# Editing a minibinder against a DUF4440 domain-containing protein

Target, a DUF4440 domain-containing protein from Acidobacteriota: MLRSTMFRTSLRALFVIVAVGEGMAQQLPGTIPGQTVPSGNSGYRIISPLTLPVLTPGVVELMELEGRFQEAVAAGGGKVFSEWFADDAVVLNNGKPAILGRGAITAQAQWDPKSYQLTWNPQGAQMGPSNDMGFTWGHYDGKSINPDGHPTVTSGRYFTVWRKSKDGVWKVILDASANEPPGAGDCCSLPKP

Starting minibinder: SAREKAARYLRILKRKLRKAQRKARELRRDGNADPDELASVERQVREYAFQVVLWEAFIAANQ

Predicted structure:
């Protein structure tokens, strides 16, 4: 039982952050290639291959916030992850019950960063007009770091909504995810290195 | 300022890119590397590399 803690920890971490796609593996409509979207000072546009996205001040703020969040989680694991959530936050993992409130999120976000690494790369963001709410989306990867040498890799997409309190503190209020194969790209993927 | 935030994020991206590149090289040299891990890391390298270019261009354009 206890020697299997790594697998149980990895499954709990996957449950909190990454939806395990059971029975929901649907082809979902996304941004259709070639579709145009508005752009402007605070705008965001759907990228096509090699098209540069618009980096407005609001987008820059959210992306820098995401960078700090990801680094903190890489060092501190699940406990640190849950600290970035608002008291009323919601986690929506594909194929799993919703997790309502930071207390429940904390109870489930307990992974040890030495045994499991959750990483993500924001690919898009938009700040709302009041500069106190915005969202990001991108790719995530969950990797179990096994002492016996065989990793388990889970990957997919995520969508995160941020809210800034009157005290100026940003917290996550909604986090949602869906699984994809580990090498899956976008319809408008980055060029290969 | 937005420029300062962008510079901080670019430093984070560069660290992530270097880490992913080291891991990709390690996995390519390993004849028994897990294919799913390699696929994930190679995707990460492509994504971070593109974003470094994007954020460098943004910073240069906003001097």
């Amino acid at each position: 039982m206890l020697r299997s803690t790594m697998f149980r920890t990895s499954l709990r971490a996957l449950f909190v952050i990454v939806a395990v796609g059971e029975g929901m593996a649907q082809q979902l409509p996304g941004t259709i290639p070639g579709q145009t979207v508005p752009s402007g000072n605070s705008g965001y546009r759907i990228i096509s291959p090699l098209t540069l996205p618009v980096l407005t001040p609001g987008v820059v703020e959210l992306m820098e916030l995401e960078g700090r969040f990801q680094e903190a989680v890489a060092a501190g694991g699940g406990k640190v992850f849950s600290e970035w959530f608002a008291d009323d936050a919601v986690v929506l993992n594909n194929g799993k019950p919703a997790i309502l409130g930071r207390g429940a999120i904390t109870a489930q976000a307990q992974w040890d960063p030495k045994s499991y690494q959750l990483t993500w790369n924001p690919q898009g963001a938009q700040m709302g007009p009041s500069n106190d709410m915005g969202f990001t989306w991108g790719h995530y990867d969950g990797k179990s770091i096994n002492p016996d040498g065989h990793p388990t890799v889970t990957s997919g997409r995520y969508f995160t909504v941020w809210r800034k309190s009157k005290d100026g503190v940003w917290k996550v209020i909604l986090d949602a995810s869906a699984n994809e194969p580990p090498g899956a790209g976008d319809c408008c993927s980055l060029p290969k290195p | 300022s937005a420029r300062e935030k962008a510079a901080r994020y670019l430093r984070i991206l560069k660290r992530k890119l270097r880490k992913a590149q080291r891991k990709a090289r390690e996995l390519r040299r390993d004849g028994n590397a897990d294919p799913d891990e390699l696929a994930s890391v190679e995707r990460q390298v492509r994504e971070y590399a593109f974003q470094v270019v994007l954020w460098e261009a943004f910073i240069a354009a906003n001097q």

Every structure here, and every gain, loss or tie, was estimated by computation rather than measured.

## Phe50Arg

Phe50Arg ranked about level with the starting design, which remained the incumbent, the best design so far. In the binder's second helix, Phe50 had rested against target loop residue Leu190, whereas arginine found no lasting partner. That hydrophobic contact apparently contributed little.

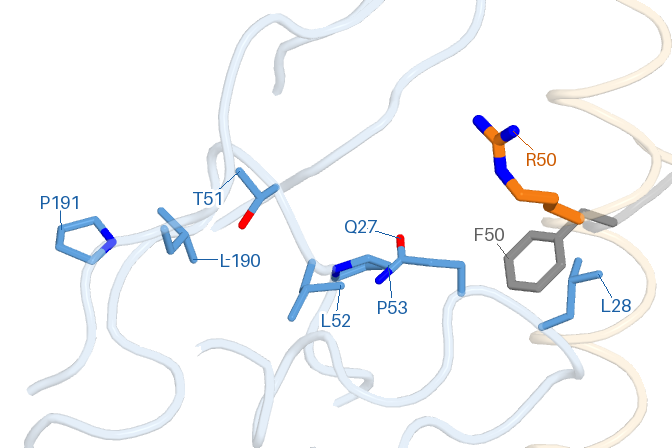
Phe50Arg near target Leu190 and Pro191, with the old side chain gray, the new one orange and target residues blue. In every panel, a dashed line is a polar contact in that particular model; the text goes by what most predictions agree on, which may be fewer bonds.

## Ile12Met

Ile12Met gave a predicted gain and became the incumbent. Like isoleucine, methionine lay against target Gly67 and Glu71 from the binder's first helix. Glycine leaves a helix surface exposed, and a flexible, unbranched hydrophobic chain may cover it better. The gain came despite binder Tyr9 losing contact with target Glu64 and binder Lys16 losing its hydrogen bond to target Gln70.

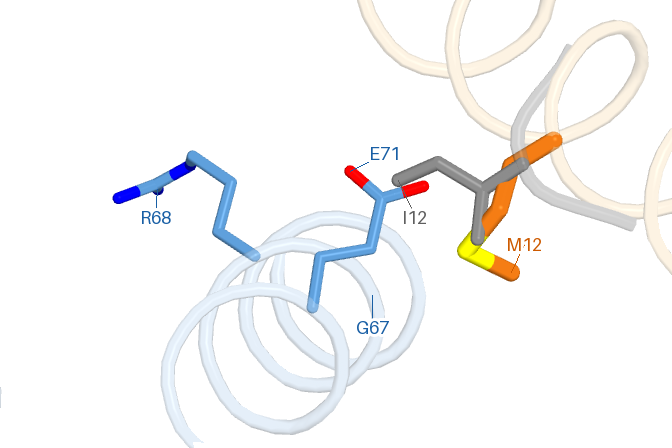
Ile12Met beside target Gly67, Arg68 and Glu71.

## Glu47Lys

Glu47Lys ranked far lower than the incumbent. Glutamate, in the second helix, had hydrogen-bonded to Asn121, Gln123 and His139 on the target's strands. Lysine touched Asn121 and bonded to the backbone of target Gly185 instead. Its amine can only donate hydrogen bonds, so it probably could not replace an acceptor in this polar cluster.

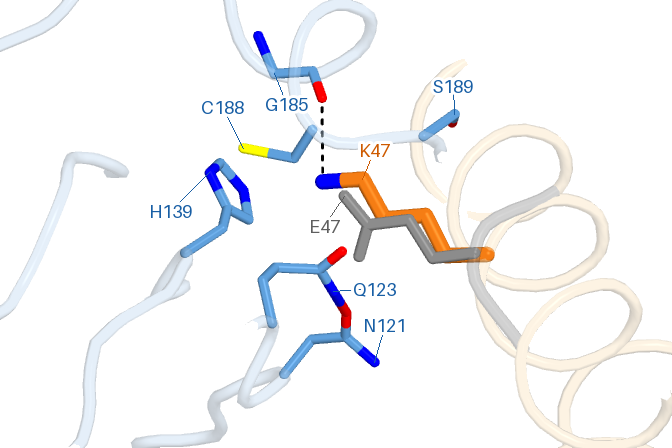
Glu47Lys with target Asn121, Gln123, His139 and Gly185.

## Tyr48Trp

Tyr48Trp was predicted to be harmful. The larger ring kept tyrosine's contact with target Asn121 and also reached target Trp120, while binder Asp36 lost touch with target Pro182. The extra bulk may have disturbed the seating of the second helix, though the contacts do not establish this.

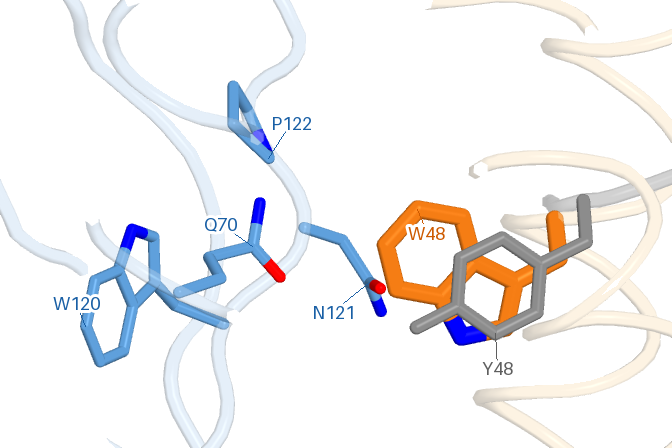
Tyr48Trp beside target Trp120, Asn121 and Pro122.

## Met12Lys/Ala39His/Gln51Glu

Met12Lys/Ala39His/Gln51Glu produced a large predicted loss. Lys12 traded methionine's packing for a salt bridge with target Glu71, and binder Arg8 and Arg15 lost their own bridges. His39 had no regular partner, where alanine had grazed target Pro182.

Glu51 gave up glutamine's hydrogen bonds to target Asn121 and the Pro122 backbone. A carboxylate cannot donate to a backbone carbonyl, which may have mattered, but the edits' effects cannot be separated.

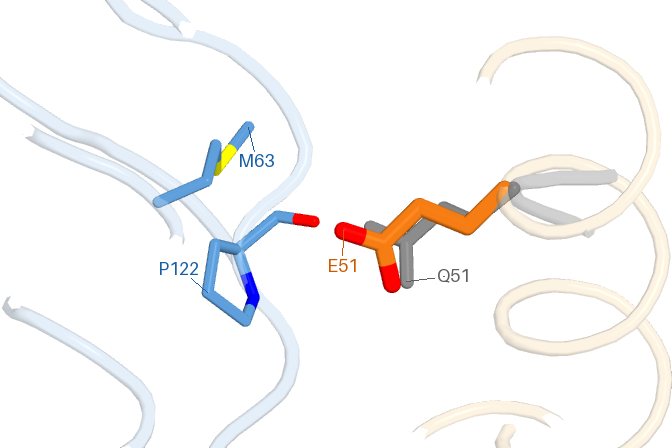
Gln51Glu near target Met63 and Pro122, with the old binder superimposed on the new pose.

## Lys5Ala/Gln44Phe/Phe50Arg

Together, Lys5Ala/Gln44Phe/Phe50Arg were predicted to be harmless, and the incumbent stayed. Ala5 still touched target Glu64. Phe44 exchanged a hydrogen bond to target Asp141 for packing against Thr119, Trp120 and Asp141, while Arg50 left target Leu190 and paired with Asp186. Either these positions are permissive or gains and losses cancelled.

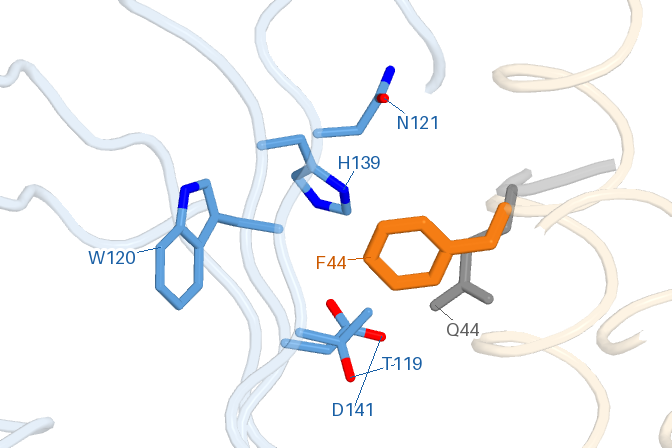
Gln44Phe among target Thr119, Trp120 and Asp141.

## Glu47Met

With Glu47Met, the design ranked lower. Methionine lay against target Asn121, Gln123 and His139 but made none of glutamate's hydrogen bonds, and binder Gln44 lost its bond to target Asp141. Taken with the lysine mutant, this suggests that filling the space is not enough: the site favors a polar acceptor.

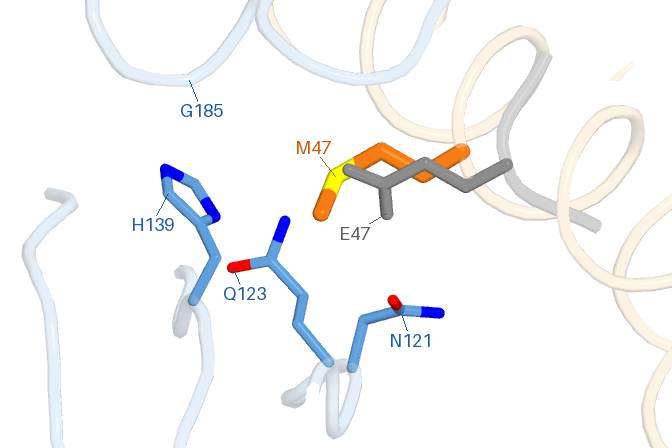
Glu47Met against target Asn121, Gln123 and His139.

## Lys5His/Tyr9Lys/Glu37Leu

The Lys5His/Tyr9Lys/Glu37Leu mutant ranked far lower. It could not be placed reliably on the target, so its contacts are unknown. In the incumbent, Lys5 touched target Glu64, Tyr9 covered target Met63 and Gly67, and Glu37 formed a salt bridge with target Lys143. Altering both helices at once may have removed too much support.

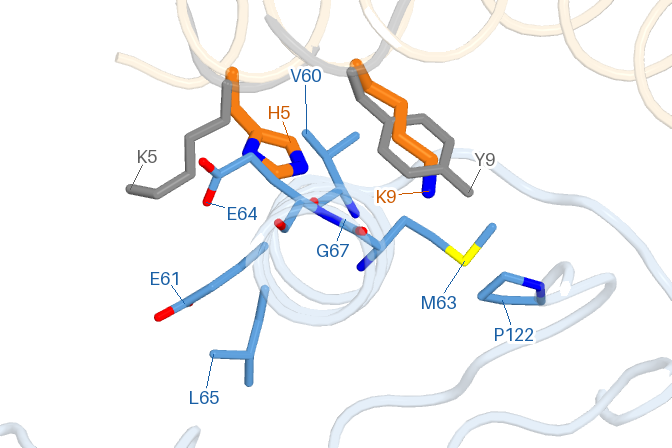
Lys5His and Tyr9Lys near target Met63, Glu64 and Gly67, with the mutant superimposed on the earlier design's pose.

## Ser40Lys/Arg43Ser/Arg46Asn

A large predicted loss followed Ser40Lys/Arg43Ser/Arg46Asn. Arg43 had lain against target His139 and formed a salt bridge with Asp141; serine did neither. Lys40 replaced Ser40's hydrogen bond to Asp141 with a salt bridge, but the pose shifted and binder Glu37 lost its bridge to target Lys143. Position 46 had no consistent partner either way. Moving the positive charge along the helix apparently did not reproduce arginine's role.

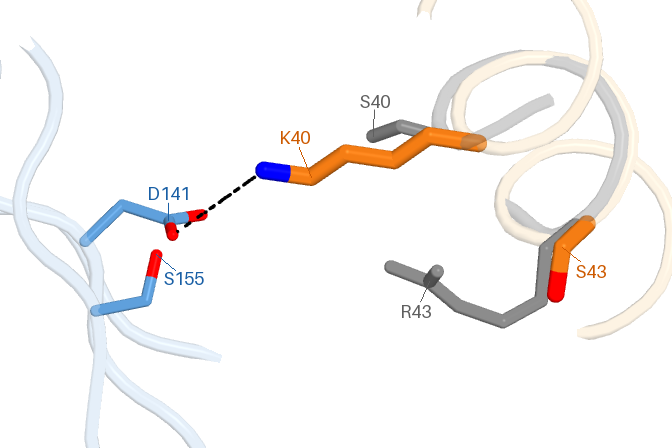
Arg43Ser and Ser40Lys near target Asp141 and Ser155, with the old binder superimposed on the new pose.

## Met12Asn/Ser40Arg/Tyr48Val

Met12Asn/Ser40Arg/Tyr48Val was predicted to be very harmful. Asn12 hydrogen-bonded to target Glu71 but no longer covered Gly67, and Val48 only brushed target Asn121. Arg40 lay against target Val153 instead of bonding to Asp141, which binder Arg43 and Gln44 also released. The loss of bonding around Asp141 is a plausible cause, though no edit was isolated.

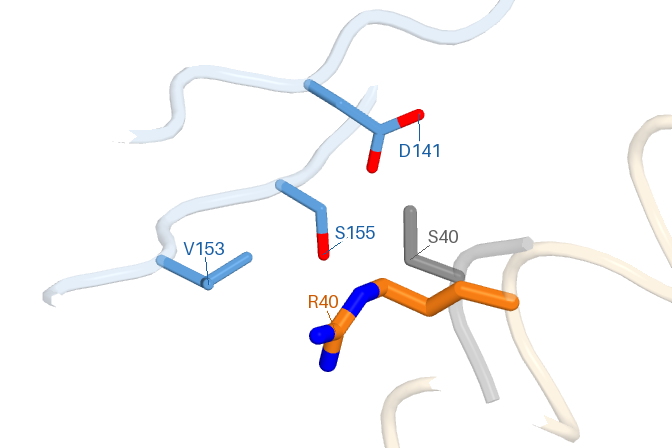
Ser40Arg near target Asp141, Val153 and Ser155.

## Met12Gln

On its own, Met12Gln ranked lower. Glutamine kept the contacts with target Gly67 and Glu71 and added hydrogen bonds to both, reaching Gly67 through its backbone. Burying an amide costs it bonds to water, and the new ones may not have repaid that cost. A nonpolar chain seemed better suited here.

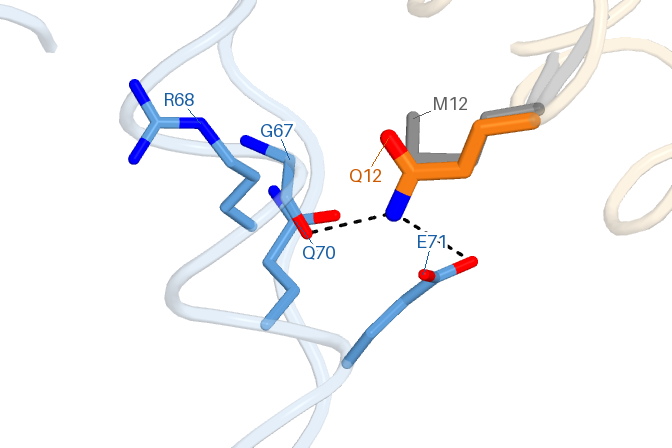
Met12Gln beside target Gly67, Gln70 and Glu71.

## Ala2Leu/Lys23Pro/Glu37Tyr

Ala2Leu/Lys23Pro/Glu37Tyr made little predicted difference and was not kept. Leu2 extended alanine's contact with target Pro57 to Val60. Pro23 removed a positive charge near target Lys143, although proline tends to strain a helix. Tyr37 gave up the Lys143 salt bridge and lay across target Lys143, Pro151 and Val153. The bridge was thus dispensable in this combination, perhaps because packing compensated.

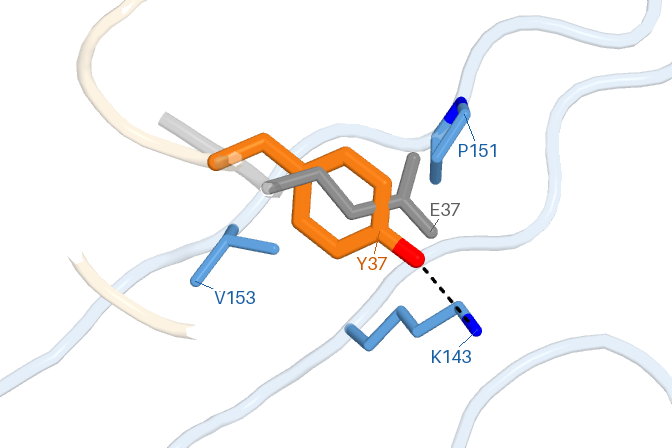
Glu37Tyr against target Lys143, Pro151 and Val153.

## Tyr9Phe/Phe50Arg/Gln51Asn

Tyr9Phe/Phe50Arg/Gln51Asn brought a predicted loss. Phe9 kept the contacts with target Met63 and Gly67 and added Glu64 and Pro122. Arg50 traded target Leu190 for a salt bridge with Asp186, and Asn51 preserved glutamine's hydrogen bonds. The contacts offer no clear explanation. Phe50Arg had been neutral alone, which points tentatively to the other edits or to the combination.

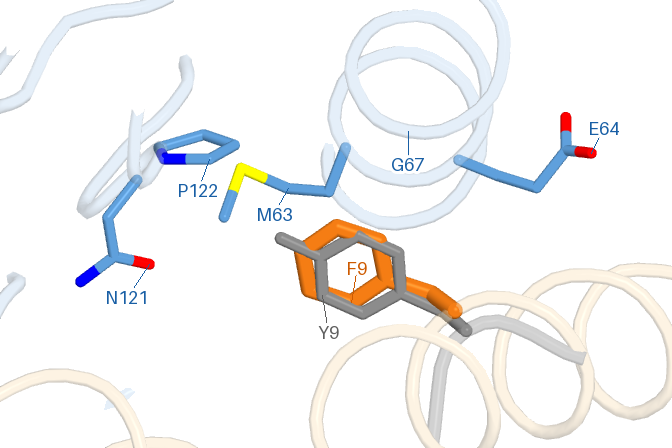
Tyr9Phe among target Met63, Glu64, Gly67 and Pro122.

## Asp34Glu

Asp34Glu ranked about the same, leaving the incumbent in place. In the loop between the binder's helices, aspartate had rested on target Pro151; the longer glutamate only skimmed His150 and Pro151. This peripheral contact seemed to matter little.

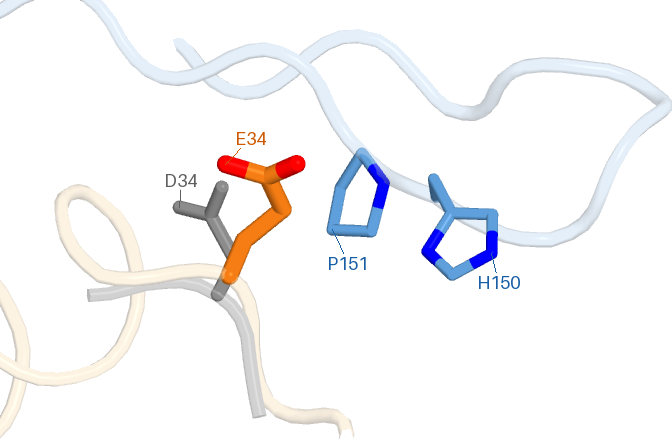
Asp34Glu near target His150 and Pro151.

## Glu37Asp/Gln51Asn/Trp55Phe

Glu37Asp/Gln51Asn/Trp55Phe ranked higher and became the incumbent, with Met12 carried along. Each edit shrank a second-helix side chain while preserving its chemistry. Asp37 kept the salt bridge to target Lys143 and the contact with Val153, and added Pro151. Asn51 still bonded to target Asn121 and the Pro122 backbone, and Phe55 still covered target Leu55, Val60 and Met63. Binder Glu47, however, lost its bond to Asn121.

Smaller side chains may have let the helix settle more comfortably. No single edit can be credited, and Gln51Asn had also appeared in a lower-ranking mutant.

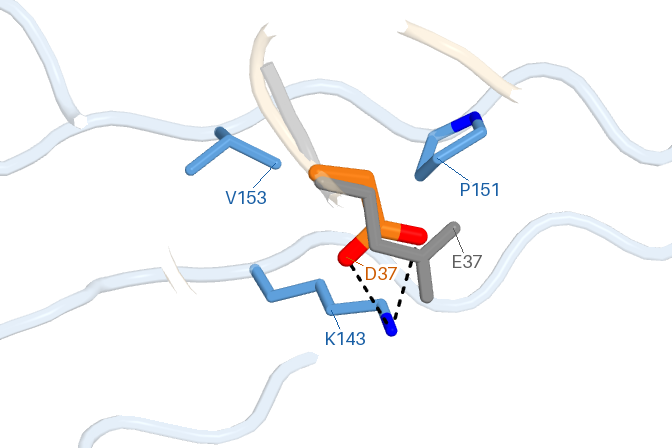
Glu37Asp with target Lys143, Pro151 and Val153.

## Arg8Asp/Tyr9Lys/Arg43Ser

Against the new incumbent, Arg8Asp/Tyr9Lys/Arg43Ser ranked far lower. Asp8 turned a salt bridge with target Glu64 into a likely repulsion. Lys9 bonded to the backbone of target Met63 but left Gly67 uncovered. Ser43 lost arginine's links to target His139, Asp141 and the Pro182 backbone. Tyr9Lys and Arg43Ser had each featured in an earlier large loss, casting suspicion on both without isolating either.

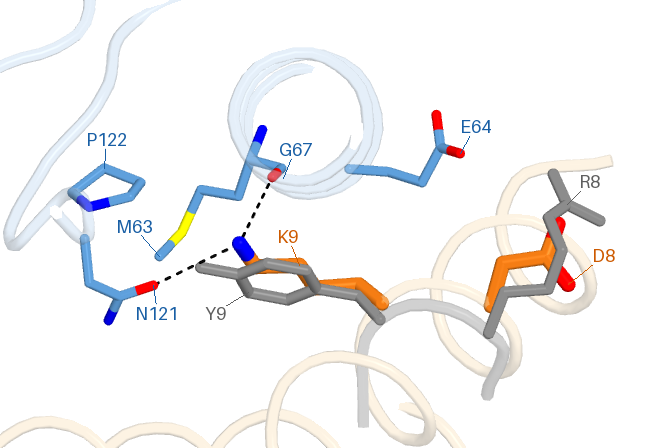
Tyr9Lys and Arg8Asp near target Met63, Glu64 and Gly67.

## Lys5Tyr/Lys16Arg/Phe55Met

The predicted effect of Lys5Tyr/Lys16Arg/Phe55Met was neutral, so the incumbent stood. Tyr5 added target Val60 to lysine's contacts with Glu61 and Glu64. Arg16 bonded to the backbone of target Gly67, where lysine had only grazed Gln70 and Glu71. Met55 retained target Leu55 and Val60 but lost Met63, and binder Asn51 lost its bond to target Asn121. These changes may have offset one another.

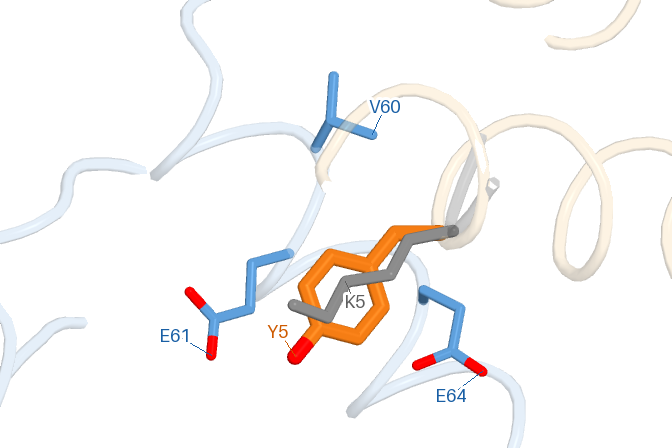
Lys5Tyr against target Val60, Glu61 and Glu64.

## Ala6Lys/Asp36Asn/Phe50Leu

Ala6Lys/Asp36Asn/Phe50Leu was predicted to be harmful. Lys6 made fuller contact with target Val60 than alanine had, but Asn36 left target Pro182. Leu50 lost the contacts with target Pro191 and Pro193 that Phe50 made in this incumbent. The first helix also loosened, with binder Ala2 leaving target Pro57 and binder Met12 leaving target Gly67. Since position 50 had earlier tolerated arginine, its lost packing may not explain the result.

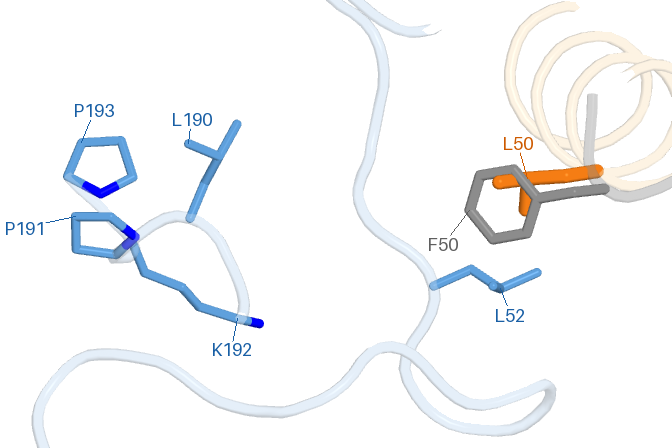
Phe50Leu near target Leu52, Pro191 and Pro193.

## The final design

The best design carried Ile12Met/Glu37Asp/Gln51Asn/Trp55Phe. It ranked higher than the start, and its interface was modelled with confidence.

Final sequence: SAREKAARYLRMLKRKLRKAQRKARELRRDGNADPDDLASVERQVREYAFNVVLFEAFIAANQ

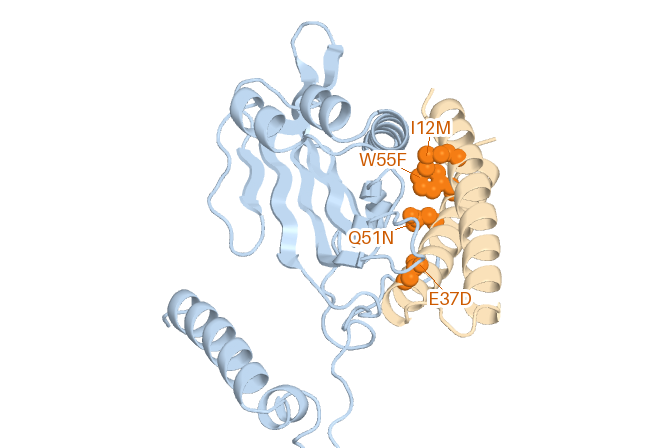
The final complex, with the target pale blue, the binder pale orange and the side chains that differ from the start as orange spheres.

## What this target wants

Along the target's helix, the predictions favor tyrosine at binder position 9 and methionine at 12, covering the surface around target Gly67. Binder Arg8 and Arg15 complement target Glu64 and Glu71. Hydrophobic residues at binder positions 54, 55 and 58 cover the target's Leu55, Val60 and Met63 patch, where phenylalanine was large enough at 55.

Across the target's strands, the predictions favor polar partners: binder Glu47 at target His139, binder Arg43 at target Asp141, and an amide at binder position 51 for target Asn121 and the Pro122 backbone. The best design also had a short acid at 37, beside target Lys143, and kept tyrosine at 48. Binder positions 5, 34 and 50 appeared more forgiving.

Single edits argue against glutamine at 12, lysine or methionine at 47, and tryptophan at 48. Combined edits suggest, less firmly, avoiding an acid at 8 or 51, lysine at 9, a long basic chain at 40 and serine at 43. Extra contacts alone did not ensure a predicted gain; both gains came from edits that kept a position's chemistry and adjusted its size or shape.